An exposed tryptophan, a patch of small and oily side chains, a few acidic groups: this largely helical site on the antirestriction protein KlcA asks a binder to cover nonpolar surface while satisfying the polar atoms beside it.

Here is the target: MNQTTETHGIVATIVPEDRRMEILPRYFGKHMIRAEFAVYTAMSSLCPTYHGGFWDYVELSNGAFYMTPRLDGPLPITCDGNGYDGEMSSDAAGIVASLFAMNAMAWSTEDPHFTELYHRLLAFVPSHPEAREIFAAVD

And here is our starting nanobody, the first lead: QVQLQESGGGLVQAGGSLRLSCAASGNIGPNDNMGWYRQAPGKEREFVAGIVGFMKLYADSVKGRFTISRDNAKNTVYLQMNSLKPEDTAVYYCAARDRFSLERYWGQGTQVTVSS

Predicted structure:
């Protein structure tokens, strides 16, 4: 038996400019304004040097996506809950912010779609070069 | 296995305040979600407030009146309820969720009754 999904990895693709407008409705649905804001709020809480800016969207081949700020790294990241204090690329920080936001949306809306997005994004993390930092921040 | 024990419910006059506590025991970490739901007679259970890591979430009906907080050293979450209204009368349930699986655990509930 070939376990192709784990051995082939999950492909991450930056969404081109001409497709940006379809992404948040596609993945966040009717809650998209709240979910988008939750991502920005999570990023503001995680990163003391974050003061807004442009974000990229990254689609995953397993049917999820994440948002990532277009910032030069490394970014200082702190998570007061578990005491994480480290540095990450903006891509990794975006994954962390997206995970916290999807978790929050899954809880507050009770929409199983957010639970599914969360689990699919989490499934991508082991293949990320900064998996250790991402898992440490969300642990 | 996570066990949740609520306390602090009771009877209070409209405009008054109550503070609910929920102590968690078992395999729970600082980024596991903790929060509160409530269920009034004849209504479905509804979300009130929650903590997801460092993020605090509130239902629109309680924003500005309720404050959630967490003491990670004690694995305890608190709900400070101010400016209480008769509409806040319900059984309040503590809830926790595992940060990875999102599996949910419930407390037994505590009655809050707001008299006019």
């Amino acid at each position: 038996m070939n376990q192709t999904t784990e051995t082939h990895g999950i492909v991450a693709t930056i969404v081109p400019e001409d497709r940006r407008m379809e992404i948040l409705p596609r993945y966040f649905g009717k809650h998209m304004i709240r979910a988008e804001f939750a991502v920005y709020t999570a990023m503001s809480s995680l990163c003391p040097t974050y003061h807004g800016g442009f974000w990229d969207y990254v689609e995953l081949s397993n049917g999820a996506f994440y948002m990532t700020p277009r910032l030069d790294g490394p970014l200082p990241i702190t998570c007061d809950g578990n005491g994480y204090d480290g540095e990450m690329s903006s891509d990794a920080a975006g994954i962390v912010a997206s995970l916290f936001a999807m978790n929050a949306m899954a809880w507050s809306t009770e929409d199983p779609h957010f639970t599914e997005l969360y689990h699919r994004l989490l499934a991508f993390v082991p293949s990320h070069p900064e998996a250790r930092e991402i898992f440490a921040a969300v642990d | 296995q996570v066990q949740l024990q609520e306390s602090g419910g009771g009877l209070v006059q409209a405009g008054g305040s109550l503070r609910l506590s929920c102590a968690a025991s078992g395999n729970i970490g600082p980024n596991d979600n903790m929060g509160w739901y409530r269920q009034a007679p004849g209504k479905e259970r509804e979300f009130v407030a929650g903590i997801v890591g460092f993020m605090k979430l509130y239902a629109d009906s309680v924003k500005g009146r309720f404050t959630i907080s967490r003491d990670n050293a004690k694995n305890t979450v608190y709900l400070q309820m101010n400016s209480l209204k008769p509409e806040d009368t319900a059984v309040y349930y503590c809830a926790a969720r595992d940060r990875f699986s999102l599996e949910r655990y419930w407390g037994q509930g505590t009655q809050v009754t707001v008299s006019s």

Nothing here is measured in a lab; every structure and every outcome is a computed prediction. Mutations are always in the nanobody, and the partners they touch belong to KlcA.

## Leu57Gln/Arg99His/Phe100Arg

Leu57, in CDR2, rests on Ala104. In CDR3, Arg99 forms a salt bridge with Asp139, while the nanobody's Phe100 lies against Leu122 and Val138. It would seem that these mutations leave predicted affinity lower. Gln57 gains a hydrogen bond to Ser108 and Arg100 takes over the salt bridge, but perhaps that cannot repay the lost aromatic packing and backbone bonds to Tyr118 and His119.

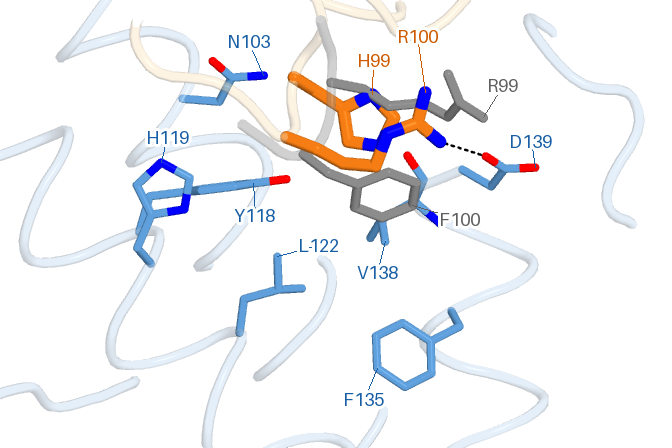
Arg99His/Phe100Arg near Tyr118, Leu122 and Asp139, with old side chains gray, new ones orange and target residues blue. These views use one predicted model apiece and draw its polar contacts as dashes; some don't hold up in repeat predictions, and the text doesn't count them.

## Arg99Pro

Besides pairing with Asp139, Arg99 bonds to Tyr118 through its backbone. For proline, the call is greatly weakened predicted binding. No reliable pose emerges, plausibly because proline has neither a charge nor a backbone NH.

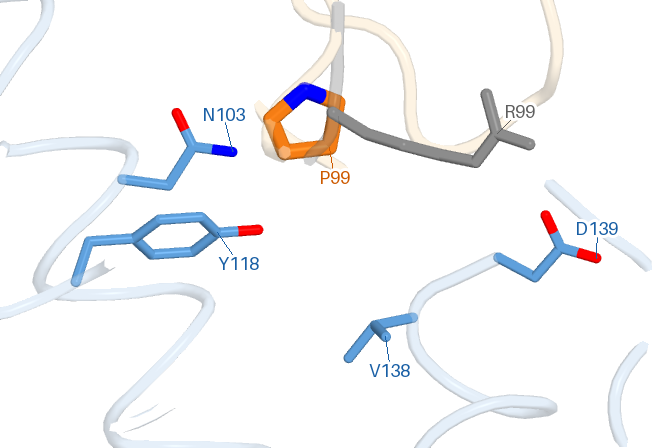
Arg99Pro, overlaid on the lead's pose, near KlcA's Tyr118 and Asp139.

## Asn31Ser

Over in CDR1, Asn31 hydrogen-bonds to the backbone of KlcA's last three residues, Ala137, Val138 and Asp139. Serine may render the nanobody less potent at binding, the prediction says. Only the Asp139 bond survives, probably because a short hydroxyl cannot span what an amide does.

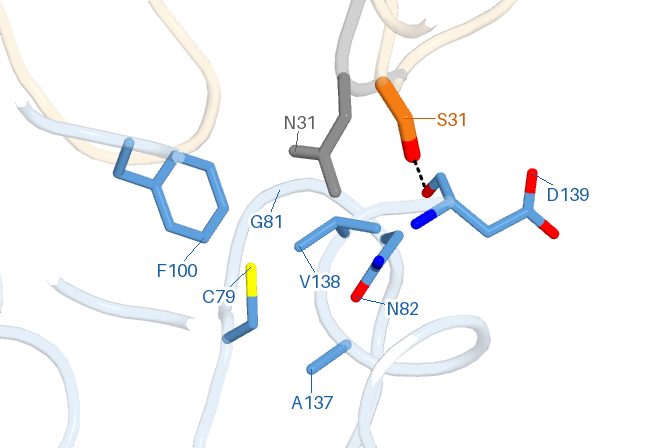
Asn31Ser beside KlcA's Ala137, Val138 and Asp139.

## Gly53Leu/Leu57Gln/Arg99His

Gly53, in CDR2, grazes KlcA's Phe100; Leu57 and Arg99 meet Ala104 and Asp139. This mutant's modelled grip loosens sharply. It has no dependable placement, and we cannot divide the blame among its mutations.

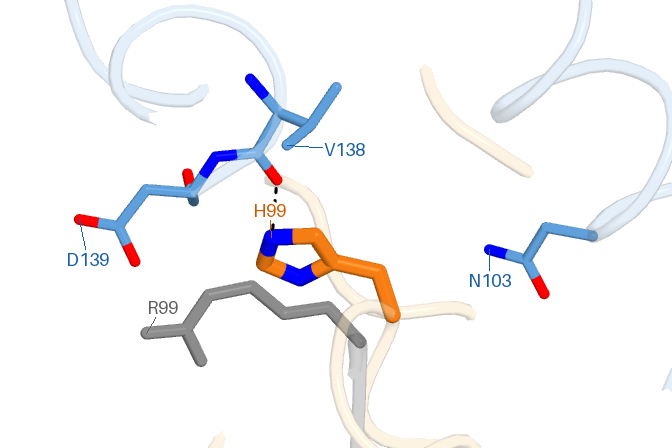
Arg99His near KlcA's Asn103, Val138 and Asp139.

## Asn31Asp

We return to Asn31 and its bonds to KlcA's tail. The aspartate mutant is one to drop, predicted to bind far worse. The complex is unresolved, but I suspect that swapping a hydrogen-bond donor for a negative charge suits neither backbone carbonyls nor Asp139.

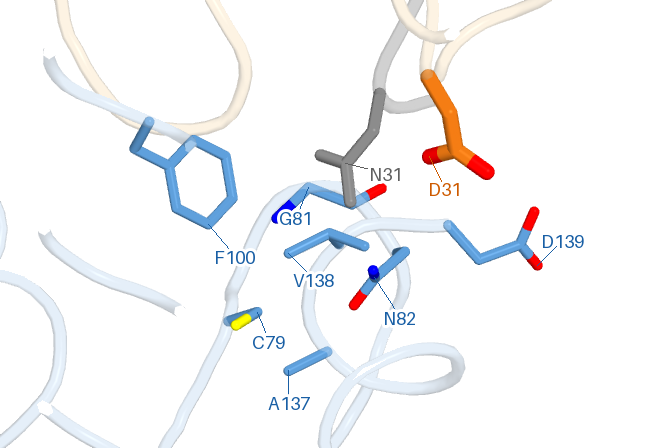
Asn31Asp near KlcA's Asn82 and Asp139.

## Asn31Gln/Val52His/Phe100Leu

Val52, in CDR2, sits against Asn103, Ala104 and Trp107. Asn31 holds the tail, and the nanobody's Phe100 covers Leu122. Predicted binding after all three change is, tentatively, much reduced. With no trustworthy pose, contacts cannot tell us why.

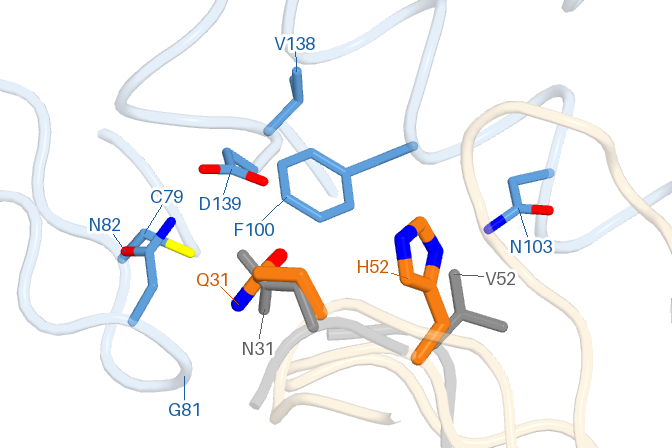
Asn31Gln/Val52His near KlcA's Asn82, Asn103 and Asp139.

## Val52Arg/Gly53Leu/Phe100Arg

Recall that Val52 touches Trp107, Gly53 makes little contact, and the nanobody's Phe100 meets Leu122 and Val138. It would seem that this combination leaves predicted affinity higher, and it becomes the current lead.

Arg52 bonds to the backbone of Val138, Leu53 settles against KlcA's Gly81, Asn82 and Phe100, and Arg100 pairs with Asp139. Added packing and positive charge near the acidic tail may work together. Notice that Gly53Leu and Phe100Arg each also appear in a losing mutant, so their company seems to matter.

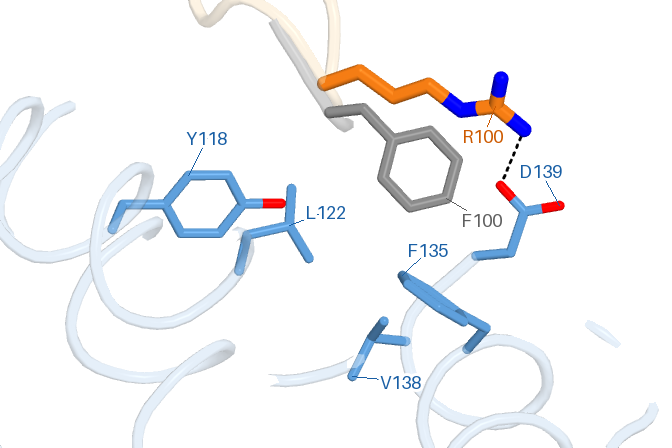
Phe100Arg near KlcA's Leu122, Val138 and Asp139.

## Leu57Tyr

In the current lead, Leu57 still rests on Ala104. With tyrosine, the call is much weaker predicted binding. The ring reaches Trp107 too, while the nanobody's Arg104 loses its bond to the Ala106 backbone. The extra bulk may shift the fit.

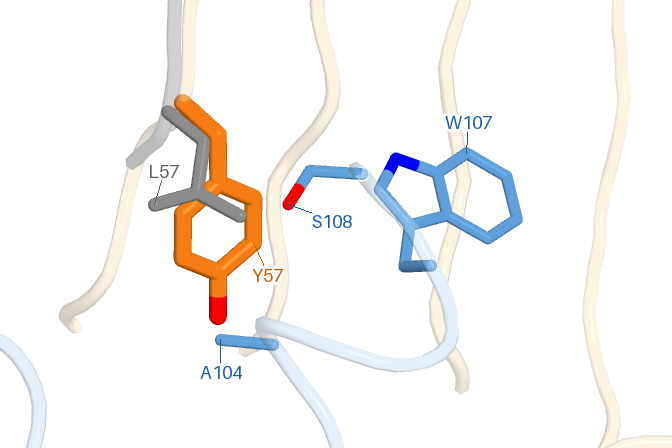
Leu57Tyr beside KlcA's Ala104, Trp107 and Ser108.

## Arg100Gly

Arg100 holds a salt bridge to Asp139. Glycine may make the nanobody a far less potent binder, as modelled. It merely brushes His119, and the nanobody's Arg99 and Leu102 lose contacts with Tyr118. Lost charge and a floppier loop could both contribute.

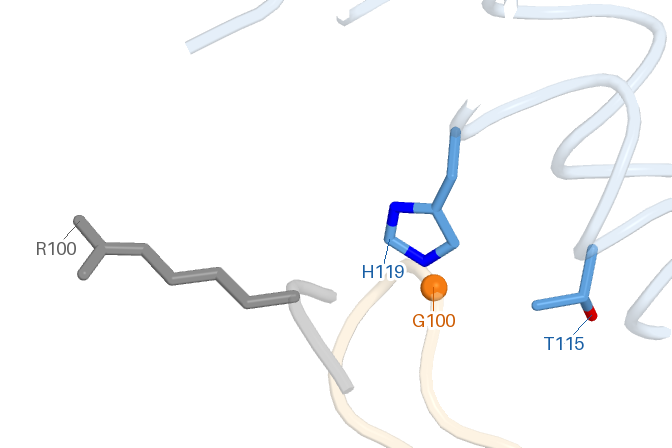
Arg100Gly near KlcA's Thr115 and His119, with the earlier binder overlaid on the new pose.

## Leu53Asn/Phe54Ile/Leu57Lys

Phe54 nestles among KlcA's Ala42, Ser45, Leu46, Cys79 and Phe100. Leu53 shares that last partner, and Leu57 covers Ala104. The mutant's predicted grip loosens greatly. No convincing complex forms, possibly because CDR2 gives up so much nonpolar surface.

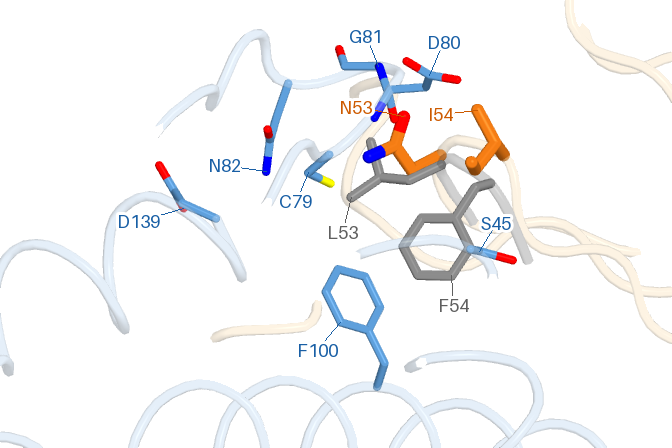
Leu53Asn/Phe54Ile, overlaid on the lead's pose, near KlcA's Cys79, Asn82 and Phe100.

## Lys56Ile

Lys56 lies in CDR2 but makes no lasting contact with KlcA. The isoleucine mutant is a keeper, predicted to bind better, and is now the current lead. Ile56 has no steady partner either, so contacts do not explain the gain.

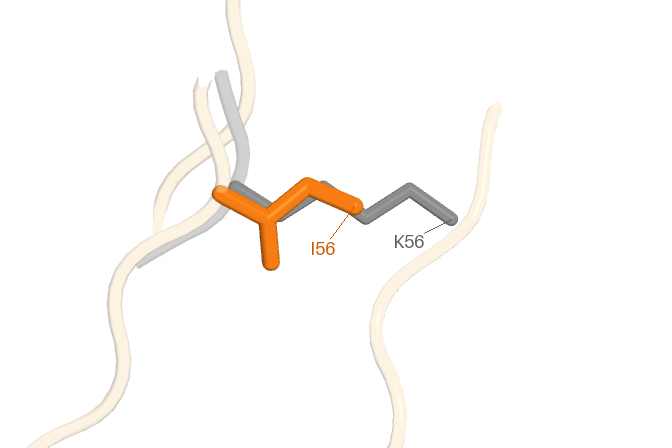
Lys56Ile, with no target residue near enough to draw.

## Phe54Trp

Now Phe54 changes alone, in its niche between Leu46 and Cys79. Computed binding with tryptophan is tentatively reduced. The larger ring keeps most partners but loses Cys79, and the nanobody's Met55 leaves Ala42, suggesting that space is limited.

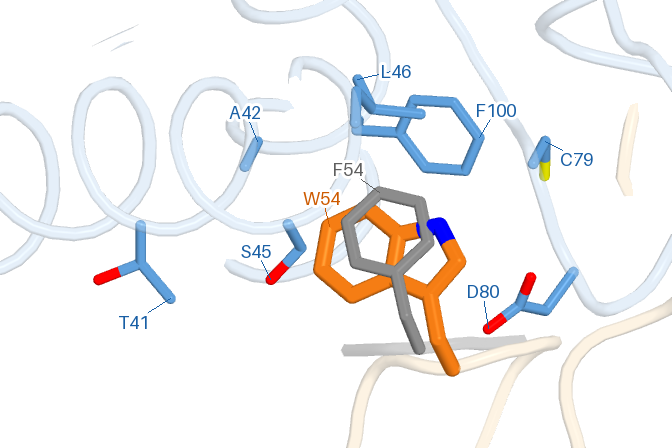
Phe54Trp among KlcA's Ala42, Leu46, Cys79 and Phe100.

## Phe54Leu/Met55Val/Leu102Val

Phe54 and Met55 share KlcA's Ala42 and Phe100, while Leu102, in CDR3, leans on Thr115 and Tyr118. It would seem that trimming all three leaves predicted affinity far lower. The pose is uncertain; smaller side chains may underfill both patches.

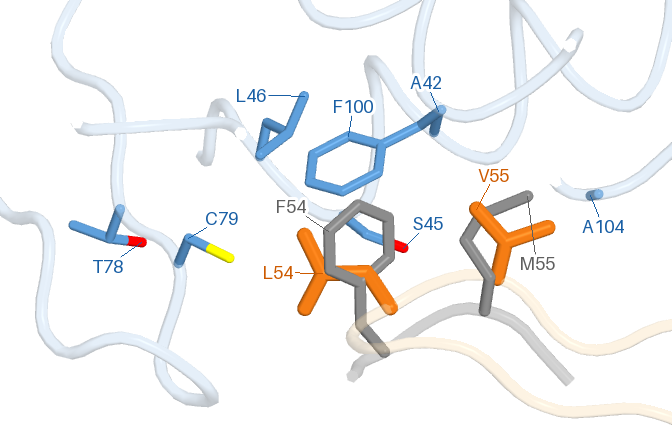
Phe54Leu/Met55Val near KlcA's Ala42, Leu46 and Phe100.

## Leu102Tyr

Next, take Leu102 by itself, against Thr115 and Tyr118. The call for tyrosine is a steep fall in predicted binding. It adds contact with His119, yet the nanobody's Arg97, Arg99 and Ser101 each lose a hydrogen bond. The ring probably pushes CDR3 out of register.

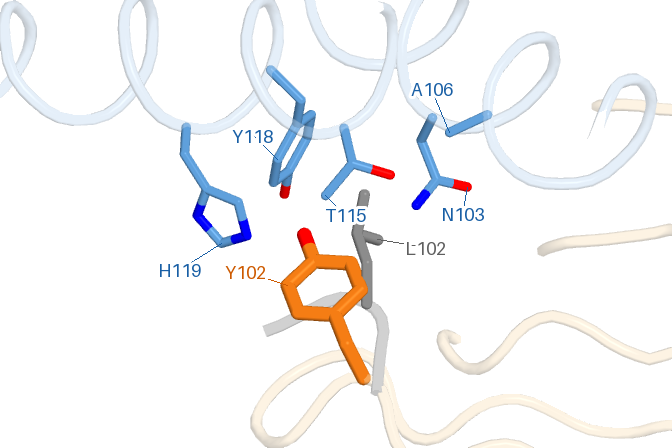
Leu102Tyr beside KlcA's Thr115, Tyr118 and His119.

## Gly50Asn/Phe54Leu/Ser101Gly

Gly50 skims Trp107, Phe54 fills its niche, and Ser101's backbone bonds to His119. These mutations may leave the nanobody far less potent at binding, by prediction. We get no credible pose, and so no clear culprit.

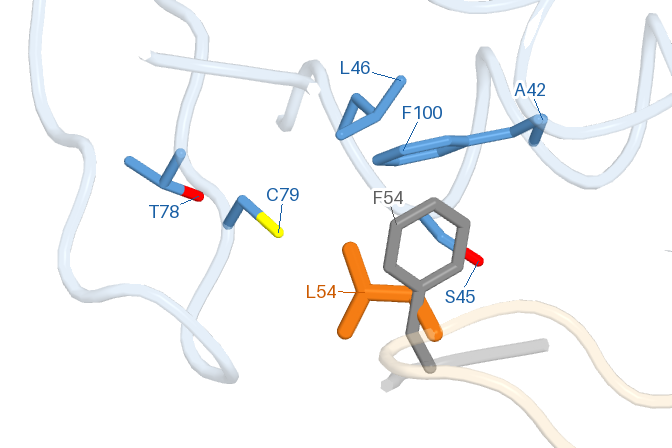
Phe54Leu among KlcA's Ala42, Leu46 and Cys79.

## Gly50Tyr/Ile51Lys/Arg52Leu

In CDR2, Gly50 and Ile51 only just reach Trp107, and Arg52 bonds to Val138. The computed grip loosens a great deal. Tyr50 gains packing against Ala104 and Trp107, but Lys51 finds no partner and Leu52 cannot make arginine's bond. That loss may matter, as may a charge where isoleucine usually faces the nanobody's core.

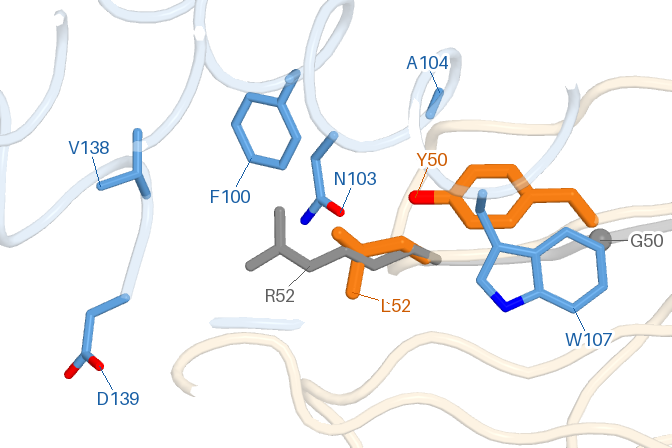
Gly50Tyr/Arg52Leu near KlcA's Asn103, Trp107 and Val138.

## Arg97Leu

Arg97, in CDR3, lies against Ala106 and Trp107 and bonds to the Ala106 backbone. The leucine mutant is a keeper, expected to bind better than the current lead. Leu97 stays on Trp107, and the nanobody's Arg104 joins it there, giving up a salt bridge to Glu110. Better coverage of the indole may outweigh the lost polar contacts.

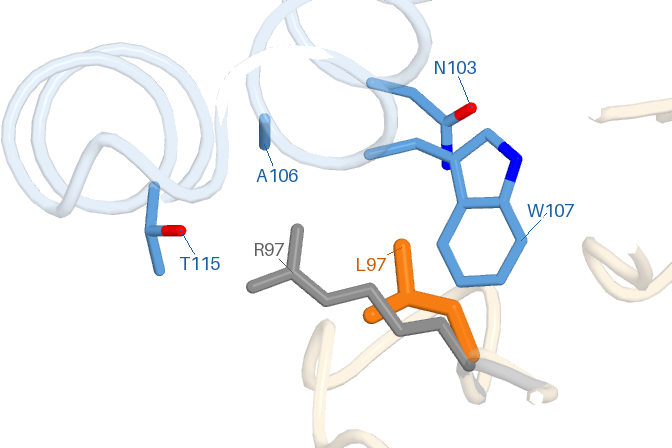
Arg97Leu beside KlcA's Ala106 and Trp107.

## What KlcA asks of a binder

That gives us the best design, Val52Arg/Gly53Leu/Lys56Ile/Arg97Leu/Phe100Arg. Its interface is confidently modelled, and it is predicted to bind far better than our starting nanobody.

Here is its sequence: QVQLQESGGGLVQAGGSLRLSCAASGNIGPNDNMGWYRQAPGKEREFVAGIRLFMILYADSVKGRFTISRDNAKNTVYLQMNSLKPEDTAVYYCAALDRRSLERYWGQGTQVTVSS

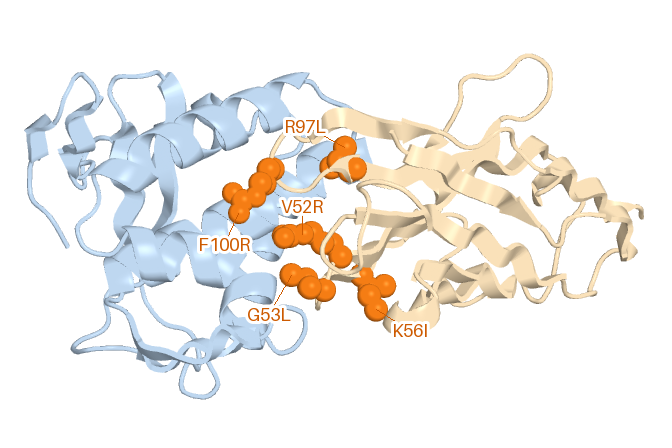
The final complex, with KlcA pale blue, the nanobody pale orange and the mutated side chains as orange spheres.

So what do the predictions favor? First, a nonpolar CDR2: Phe54 in the niche by KlcA's Leu46 and Cys79, Leu53 beside it, and Leu57 on KlcA's Ala104. Isoleucine also beats lysine at 56, for reasons unseen. Second, close cover for KlcA's Trp107, from Leu97 along with Tyr37, Phe47 and Arg104. Third, donors and positive charge at KlcA's acidic tail, from Asn31, Arg52, Arg99 and Arg100, though the mutations at 52, 53 and 100 earn their gain only as a group.

The predictions disfavor serine or aspartate at 31, proline at 99, glycine at 100, and bulkier rings at 54, 57 or 102, where leucine suits KlcA's Thr115 and Tyr118. A bigger side chain can win a contact of its own while costing its neighbors theirs.